Biochemist: Which surface of the target does the binder cover?

Structural biologist: A helical face of olive Membrin-11-like, where charged side chains surround exposed leucines. The binder is a nanobody, numbered sequentially along its chain. Every structure and binding effect here is computed, not measured.

Biochemist: The target sequence is: MATGGGGNLSELYSNSKRLLLKTRDALERLERLEYKSSSVSSSLSTSNGVVSGTSDDPSIVIRRDIIQIQSLCSDMDRLWRSIAAKSQRDLWKIKVKQVAEEVDSLKASLDKYVSRHQ

The starting nanobody is: QVQLQESGGGLVQAGGSLRLSCAASGTDISLYIFGWYRQAPGKQREWVAGIASFGLTLYADFVKGRFTISRDNAKNTVFLQMNSLKPEDTAVYYCNRGGGFFSEDTDPWGKGTQVTVSS

Co-folded model of the target and the binder:
Amino acid sequence: MATGGGGNLSELYSNSKRLLLKTRDALERLERLEYKSSSVSSSLSTSNGVVSGTSDDPSIVIRRDIIQIQSLCSDMDRLWRSIAAKSQRDLWKIKVKQVAEEVDSLKASLDKYVSRHQ
Amino acid sequence: QVQLQESGGGLVQAGGSLRLSCAASGTDISLYIFGWYRQAPGKQREWVAGIASFGLTLYADFVKGRFTISRDNAKNTVFLQMNSLKPEDTAVYYCNRGGGFFSEDTDPWGKGTQVTVSS
């Protein structure tokens, strides 16, 4: 599963940061639509419990992307530990830790959003 | 359907500057994340910079403060300001909506715009 050296680590890191940007953007969009729907559609949306957001529910897509970032973090965590040069190992430890903290924050925000809509 | 047209490339000497444009039609750029990518001959396309719909930006490490991604919603256009250009920046530059890395983005790639940096 986890393979490679510094080149692979750099690629995984780049992919994780780009996916973080995508995920943060999607979550902010989802929360903004919630606000618009709550404040505007209080007179519109009170029909039966129709499930309209079936196959491409934005919260499900965001959850999938968070899981992917967590998988990237796990792979990066194994890779940086095997770096021989201490200065590079310490640098990558910090970079990977920052990604893990960012994805944990997004997960918490999504969990809060999902909790509000159960 | 979304169409993206890149322009602004050209031949420039090392240390010079270029401003790339990505004109969009069929979409409102203010609603989407956009990215700039580049591909040198015989190499894989690599991500350069991204801009979220709410304005947050991210850059590849090799950029090192030399490039700035921005957008002008009134012109429905995304930009890449490229300063302190180096010969290794020579590539065809592309823009694309949606990030284009893990998801199944449906937008086709444009033709790109050639940037050539001479020493």

Binder A52 in CDR2 touches target L21 and D25, and F102 in CDR3 touches target N15 and L19. A52→N with F102→L: keep or toss?

Structural biologist: Keep; predicted binding improves greatly, making this the working design. The binder repositions: N52 retains alanine's partners, L102 meets target V50, and framework W47 gains target S14 and K17. Better overall seating may explain it, but neither swap can be credited alone.

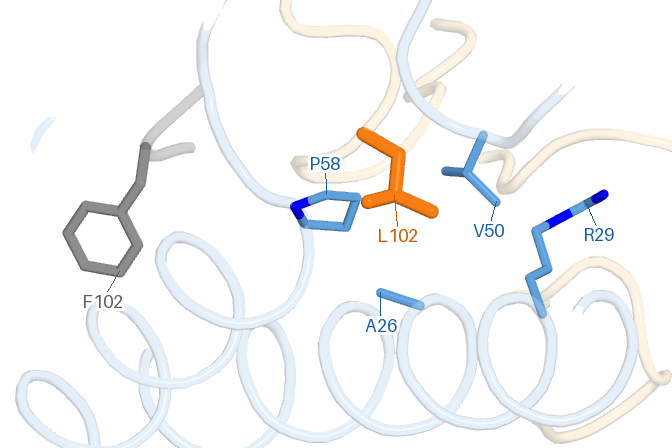
F102→L near target A26, R29, V50 and P58, with the old binder overlaid on the new pose; old side chains are gray, new ones orange and target residues blue. Throughout, dashed lines are the polar contacts of just the one model drawn; the text follows the consensus of the predictions, so the two can differ.

Biochemist: Binder I33 in CDR1 contacts target L21, K22 and D25, while F101 in CDR3 contacts target A26, P58 and I62. Does I33→A with F101→Y enhance affinity?

Structural biologist: No, predicted affinity is greatly diminished, and no reliable pose emerges. Trimming one hydrophobic side chain and adding a hydroxyl to another could each cost packing.

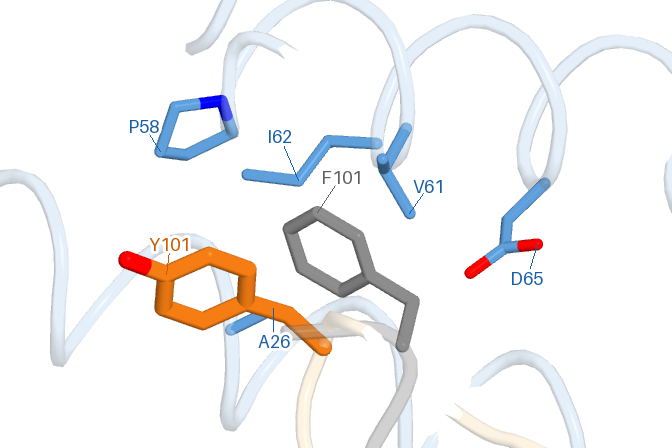
F101→Y with target A26, P58, V61, I62 and D65.

Biochemist: In the binder, L31 hydrogen-bonds through its backbone to target R29, I33 is as before, and G99 has no lasting contact. How do L31→E, I33→L and G99→N alter recognition?

Structural biologist: Predicted recognition improves, so all three carry forward. E31 preserves the backbone bond, L33 covers target L21 and K22, and N99 grazes R29, though binder S53 loses its bond to that arginine. Glutamate may suit the positive surroundings, but the contacts offer no clear explanation.

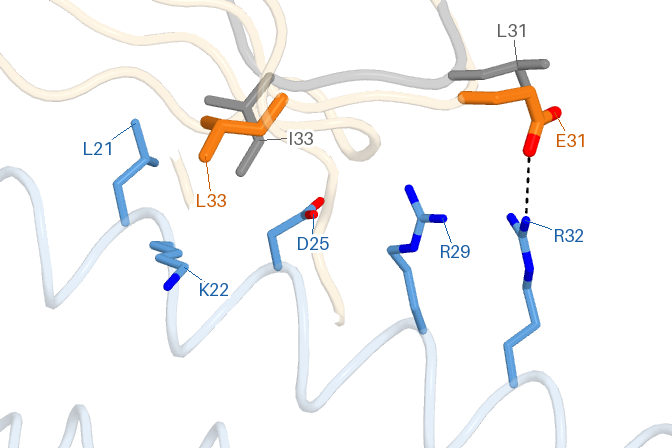
I33→L and L31→E with target L21, K22, D25, R29 and R32.

Biochemist: Binder N52 rests against target L21 and D25. Suppose N52→H were present. Would this be a poorer binder?

Structural biologist: Yes, a much poorer one by prediction, with no dependable pose. The ring is probably too bulky so close to the helix.

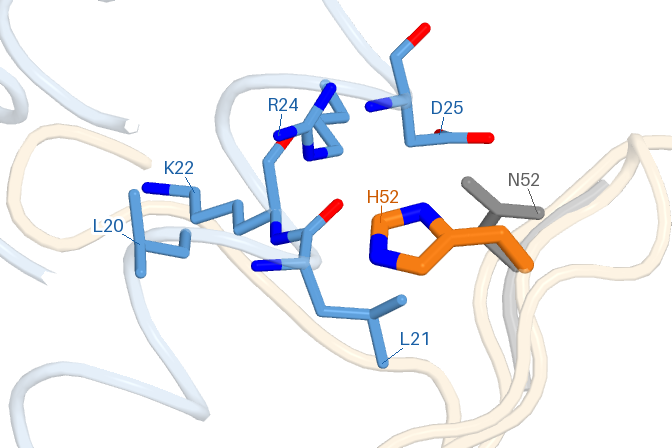
N52→H overlaid on the earlier pose, with target L21, R24 and D25.

Biochemist: Binder L33 touches target L21 and K22, and L58 in CDR2 touches target K17 and L21. Does L33→F with L58→P help or hurt?

Structural biologist: It hurts badly in the prediction, leaving the placement uncertain. Phenylalanine might crowd the helix, or proline might distort the binder's strand.

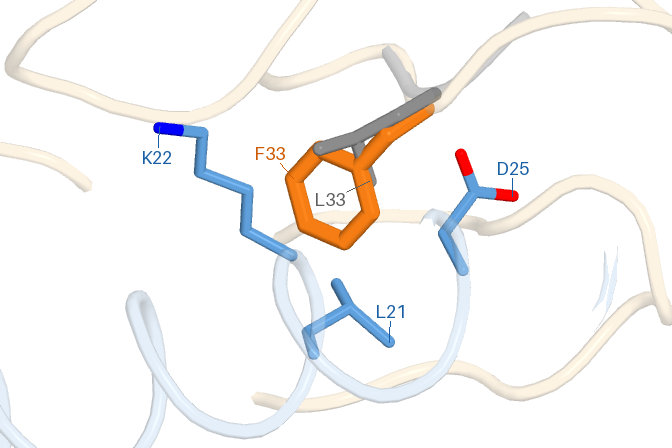
L33→F overlaid on the earlier pose, with target L21, K22 and D25.

Biochemist: Binder L33 still sits on target L21 and K22. L33→M: keep or toss?

Structural biologist: Keep; computed binding improves, and M33 joins the working design. It holds both partners and also reaches target D25. A flexible, unbranched chain probably fits this spot more closely.

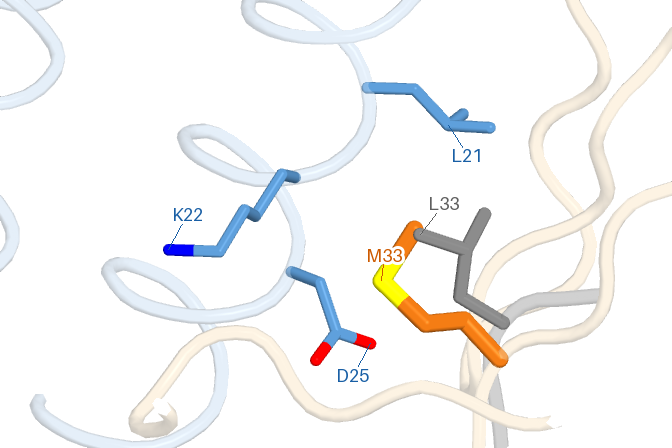
L33→M with target L21, K22 and D25.

Biochemist: Binder N52 touches target L21 and D25, L56 touches target L21 and R24, and L102 now makes a backbone bond to target K22. Do N52→G, L56→I and L102→N enhance affinity?

Structural biologist: No, expected affinity drops sharply. The pose moves, G52 only brushes D25, I56 loses R24, and N102 trades K22 for a faint touch on target Q68. New bonds from binder N99 to target R18 apparently cannot compensate.

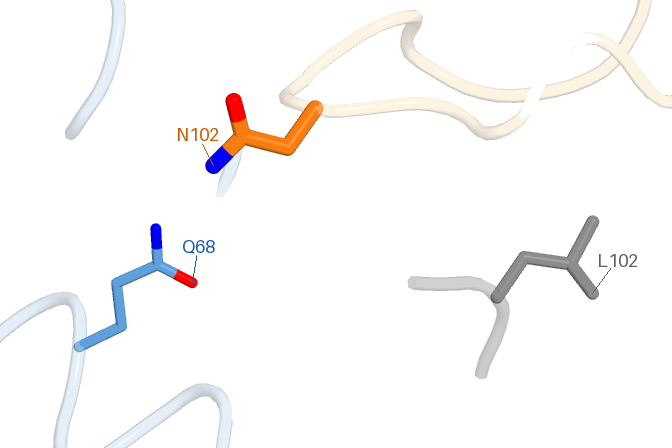
L102→N near target Q68, with the old binder overlaid on the new pose.

Biochemist: Binder L58 lies against target K17 and L21, and G100 bonds through its backbone to target K22 and D25. How do L58→V and G100→H alter recognition?

Structural biologist: Modelled recognition worsens. The shorter V58 keeps only L21, while H100 loses the backbone bonds and just skims target R29. Glycine may be what lets the loop approach so closely, though either swap could be responsible.

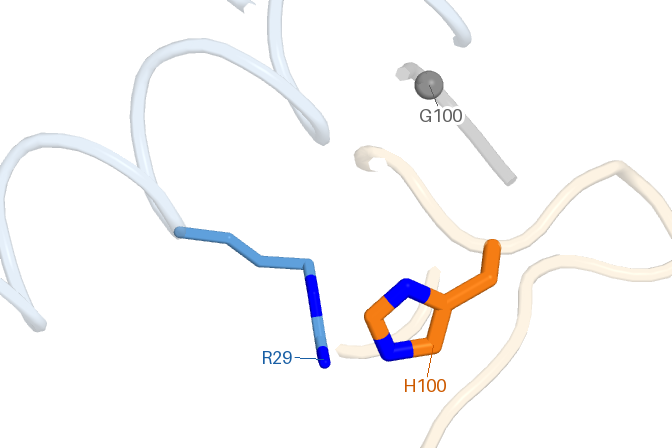
G100→H near target R29, with the old binder overlaid on the new pose.

Biochemist: Binder S53 hydrogen-bonds to target D25 and R29, and G100 to target K22 and D25. Suppose S53→D and G100→D were present. A poorer binder?

Structural biologist: Yes, predicted to be far poorer, without a trustworthy pose. Both swaps put negative charge near target D25, so repulsion is plausible.

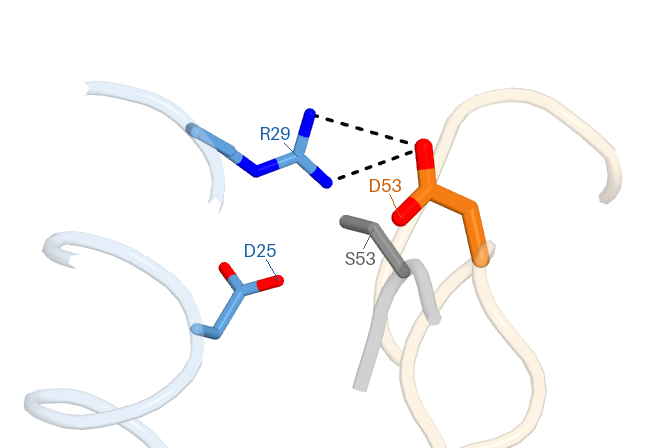
S53→D with target D25 and R29.

Biochemist: Binder L56 covers target L21 and R24, and F101 now nestles among target A26, R29, L30, L33 and P58. Does L56→G with F101→Y help or hurt?

Structural biologist: It is predicted to hurt severely. The binder shifts, G56 hardly reaches L21, binder L58 loses it, and Y101 moves to target N15 and L19. Two hydrophobic anchors seem to give way together.

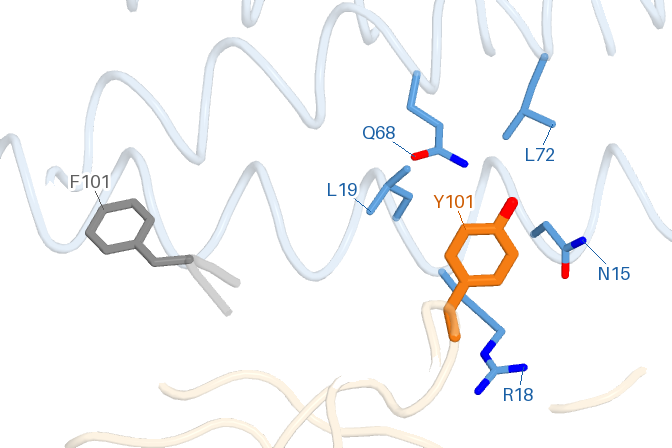
F101→Y near target N15, R18 and L19, with the old binder overlaid on the new pose.

Biochemist: Binder N52 contacts target L21 and D25, and L102 has its backbone bond to target K22. N52→T with L102→N: keep or toss?

Structural biologist: Toss; predicted binding is much worse. T52 retains both partners, but N102 makes no stable contact, and framework D61 loses packing against target S10 and W92. The damage seems to spread, and I cannot assign it to one swap.

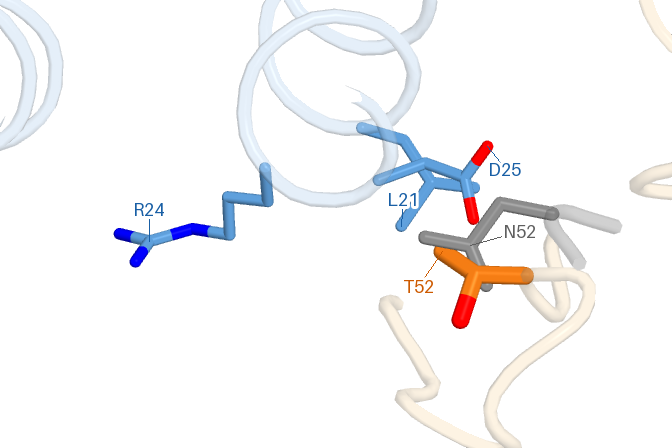
N52→T with target L21, R24 and D25.

Biochemist: Binder N52 and G100 both meet target D25, along with L21 and K22 respectively, while binder T106 has no regular partner. Do N52→R, G100→Y and T106→R enhance affinity?

Structural biologist: No, computed affinity falls steeply, and no convincing pose is found. Large side chains at 52 and 100 probably cannot fit against the helix.

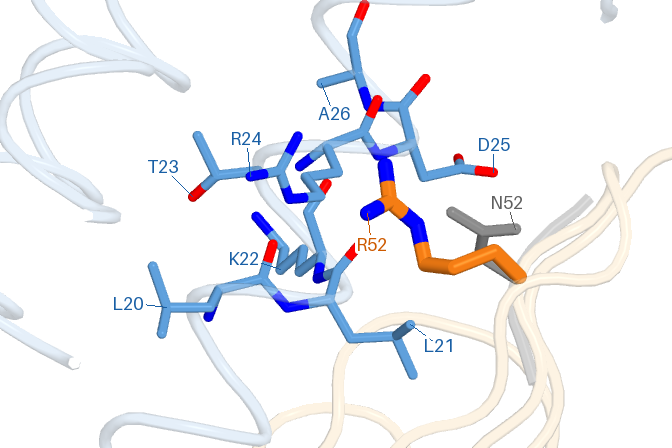
N52→R overlaid on the earlier pose, with target L21, K22, R24 and D25.

Biochemist: Binder Y32 grazes target R29, and F54 spreads across target D25, E28, R29 and R32. How do Y32→V and F54→W alter recognition?

Structural biologist: Predicted recognition deteriorates greatly, with no settled pose. Tryptophan may be too large, or tyrosine may support CDR1's shape.

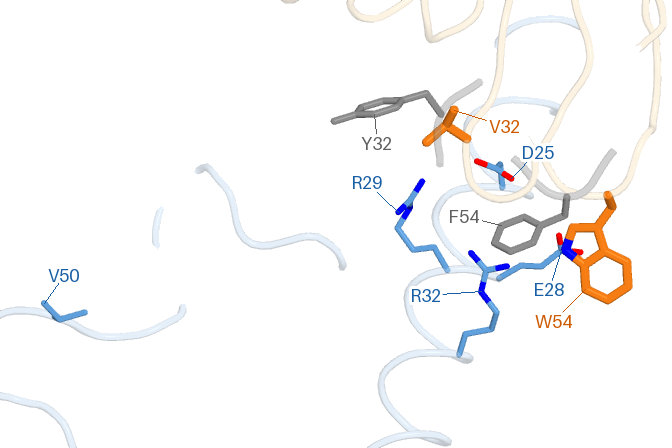
F54→W and Y32→V with target D25, E28, R29 and R32.

Biochemist: Binder S53 bonds to target D25 and R29. Suppose S53→T were present. Would the binder be poorer?

Structural biologist: Yes, far poorer in the model. T53 still bonds to D25 but loses R29, and the pose shifts, pulling binder W47 off target S14 and K17. The extra methyl likely wedges against D25 and displaces the binder.

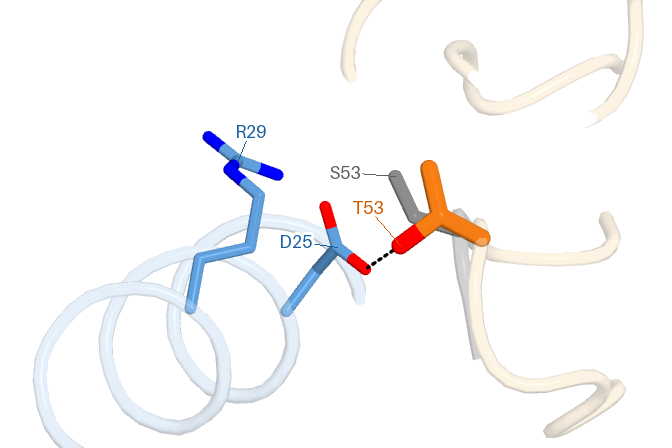
S53→T with target D25 and R29.

Biochemist: Binder F101 sits among target A26, R29, L30, L33 and P58. Does F101→Y alone help or hurt?

Structural biologist: It hurts predicted binding. Y101 keeps A26 and P58 and meets target V61, but leaves the others, and binder L102 loses its bond to target K22. This mostly nonpolar pocket seems to accommodate the hydroxyl poorly.

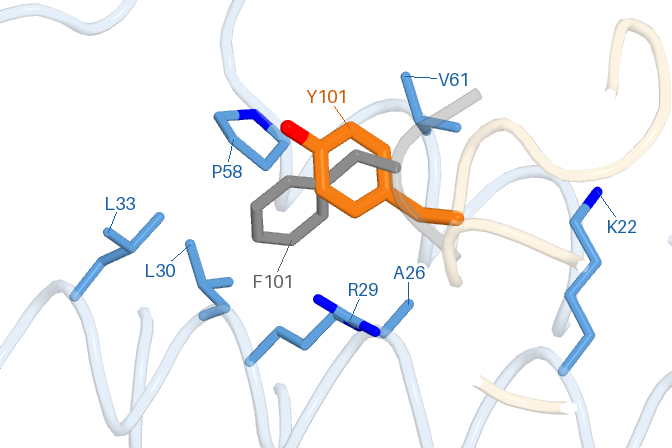
F101→Y with target A26, R29, L30, L33, P58 and V61.

Biochemist: Binder N99 lightly touches target K22, D25 and R29, and L102 bonds to K22. N99→D with L102→R: keep or toss?

Structural biologist: Either; predicted binding is about the same, so the working design stays. D99 forms a salt bridge with R29 and R102 keeps the backbone bond, but binder E31 loses its bond to R29. Gains and losses may cancel.

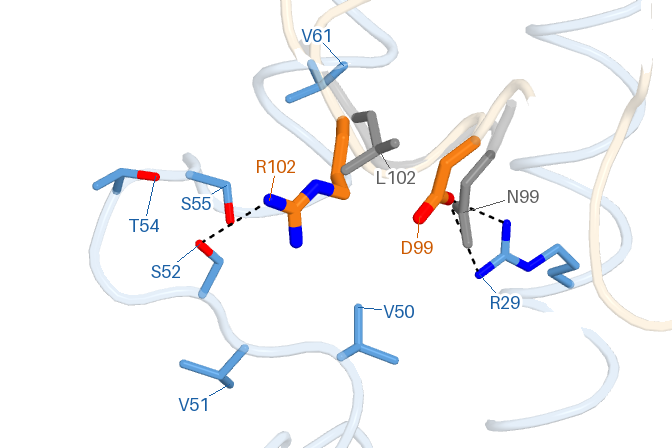
L102→R and N99→D with target R29, V50, T54 and V61.

Biochemist: Which candidate is best overall?

Structural biologist: The one combining L31→E, I33→M, A52→N, G99→N and F102→L. Its predicted binding is far better than the start's, and its interface is modelled with confidence.

Its sequence is: QVQLQESGGGLVQAGGSLRLSCAASGTDISEYMFGWYRQAPGKQREWVAGINSFGLTLYADFVKGRFTISRDNAKNTVFLQMNSLKPEDTAVYYCNRGNGFLSEDTDPWGKGTQVTVSS

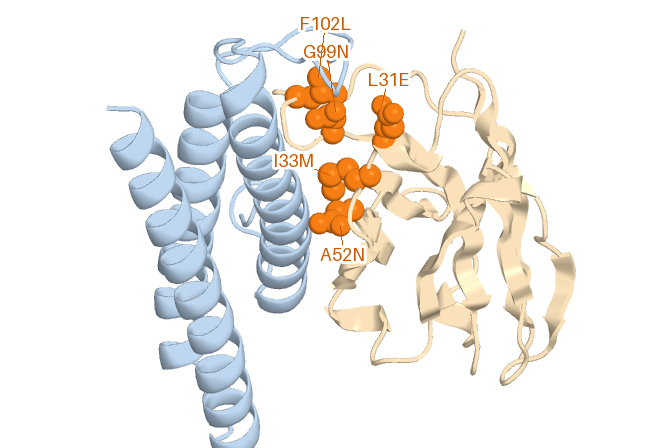
The final complex, with the target pale blue, the binder pale orange and the changed side chains as orange spheres.

Biochemist: So what does this target want from a binder?

Structural biologist: The predictions favor hydrophobic cover around target L21 from binder M33, L56 and L58, with methionine preferred over leucine at 33. Target D25 suits compact neighbours: binder N52, S53 and G100, the latter two supplying hydrogen bonds. Binder F54 lies across target E28, R29 and R32, while F101 fills the pocket by target A26, L30, L33 and P58. Backbone bonds from binder E31 to target R29 and binder L102 to target K22, plus framework W47 and D61, complete the interface.

The clearest things to avoid are histidine at binder position 52, threonine at 53 and tyrosine at 101, each unfavorable on its own. Combined swaps argue more tentatively against replacing G100, shortening L56 or L58, putting asparagine at 102, or placing acidic side chains beside target D25.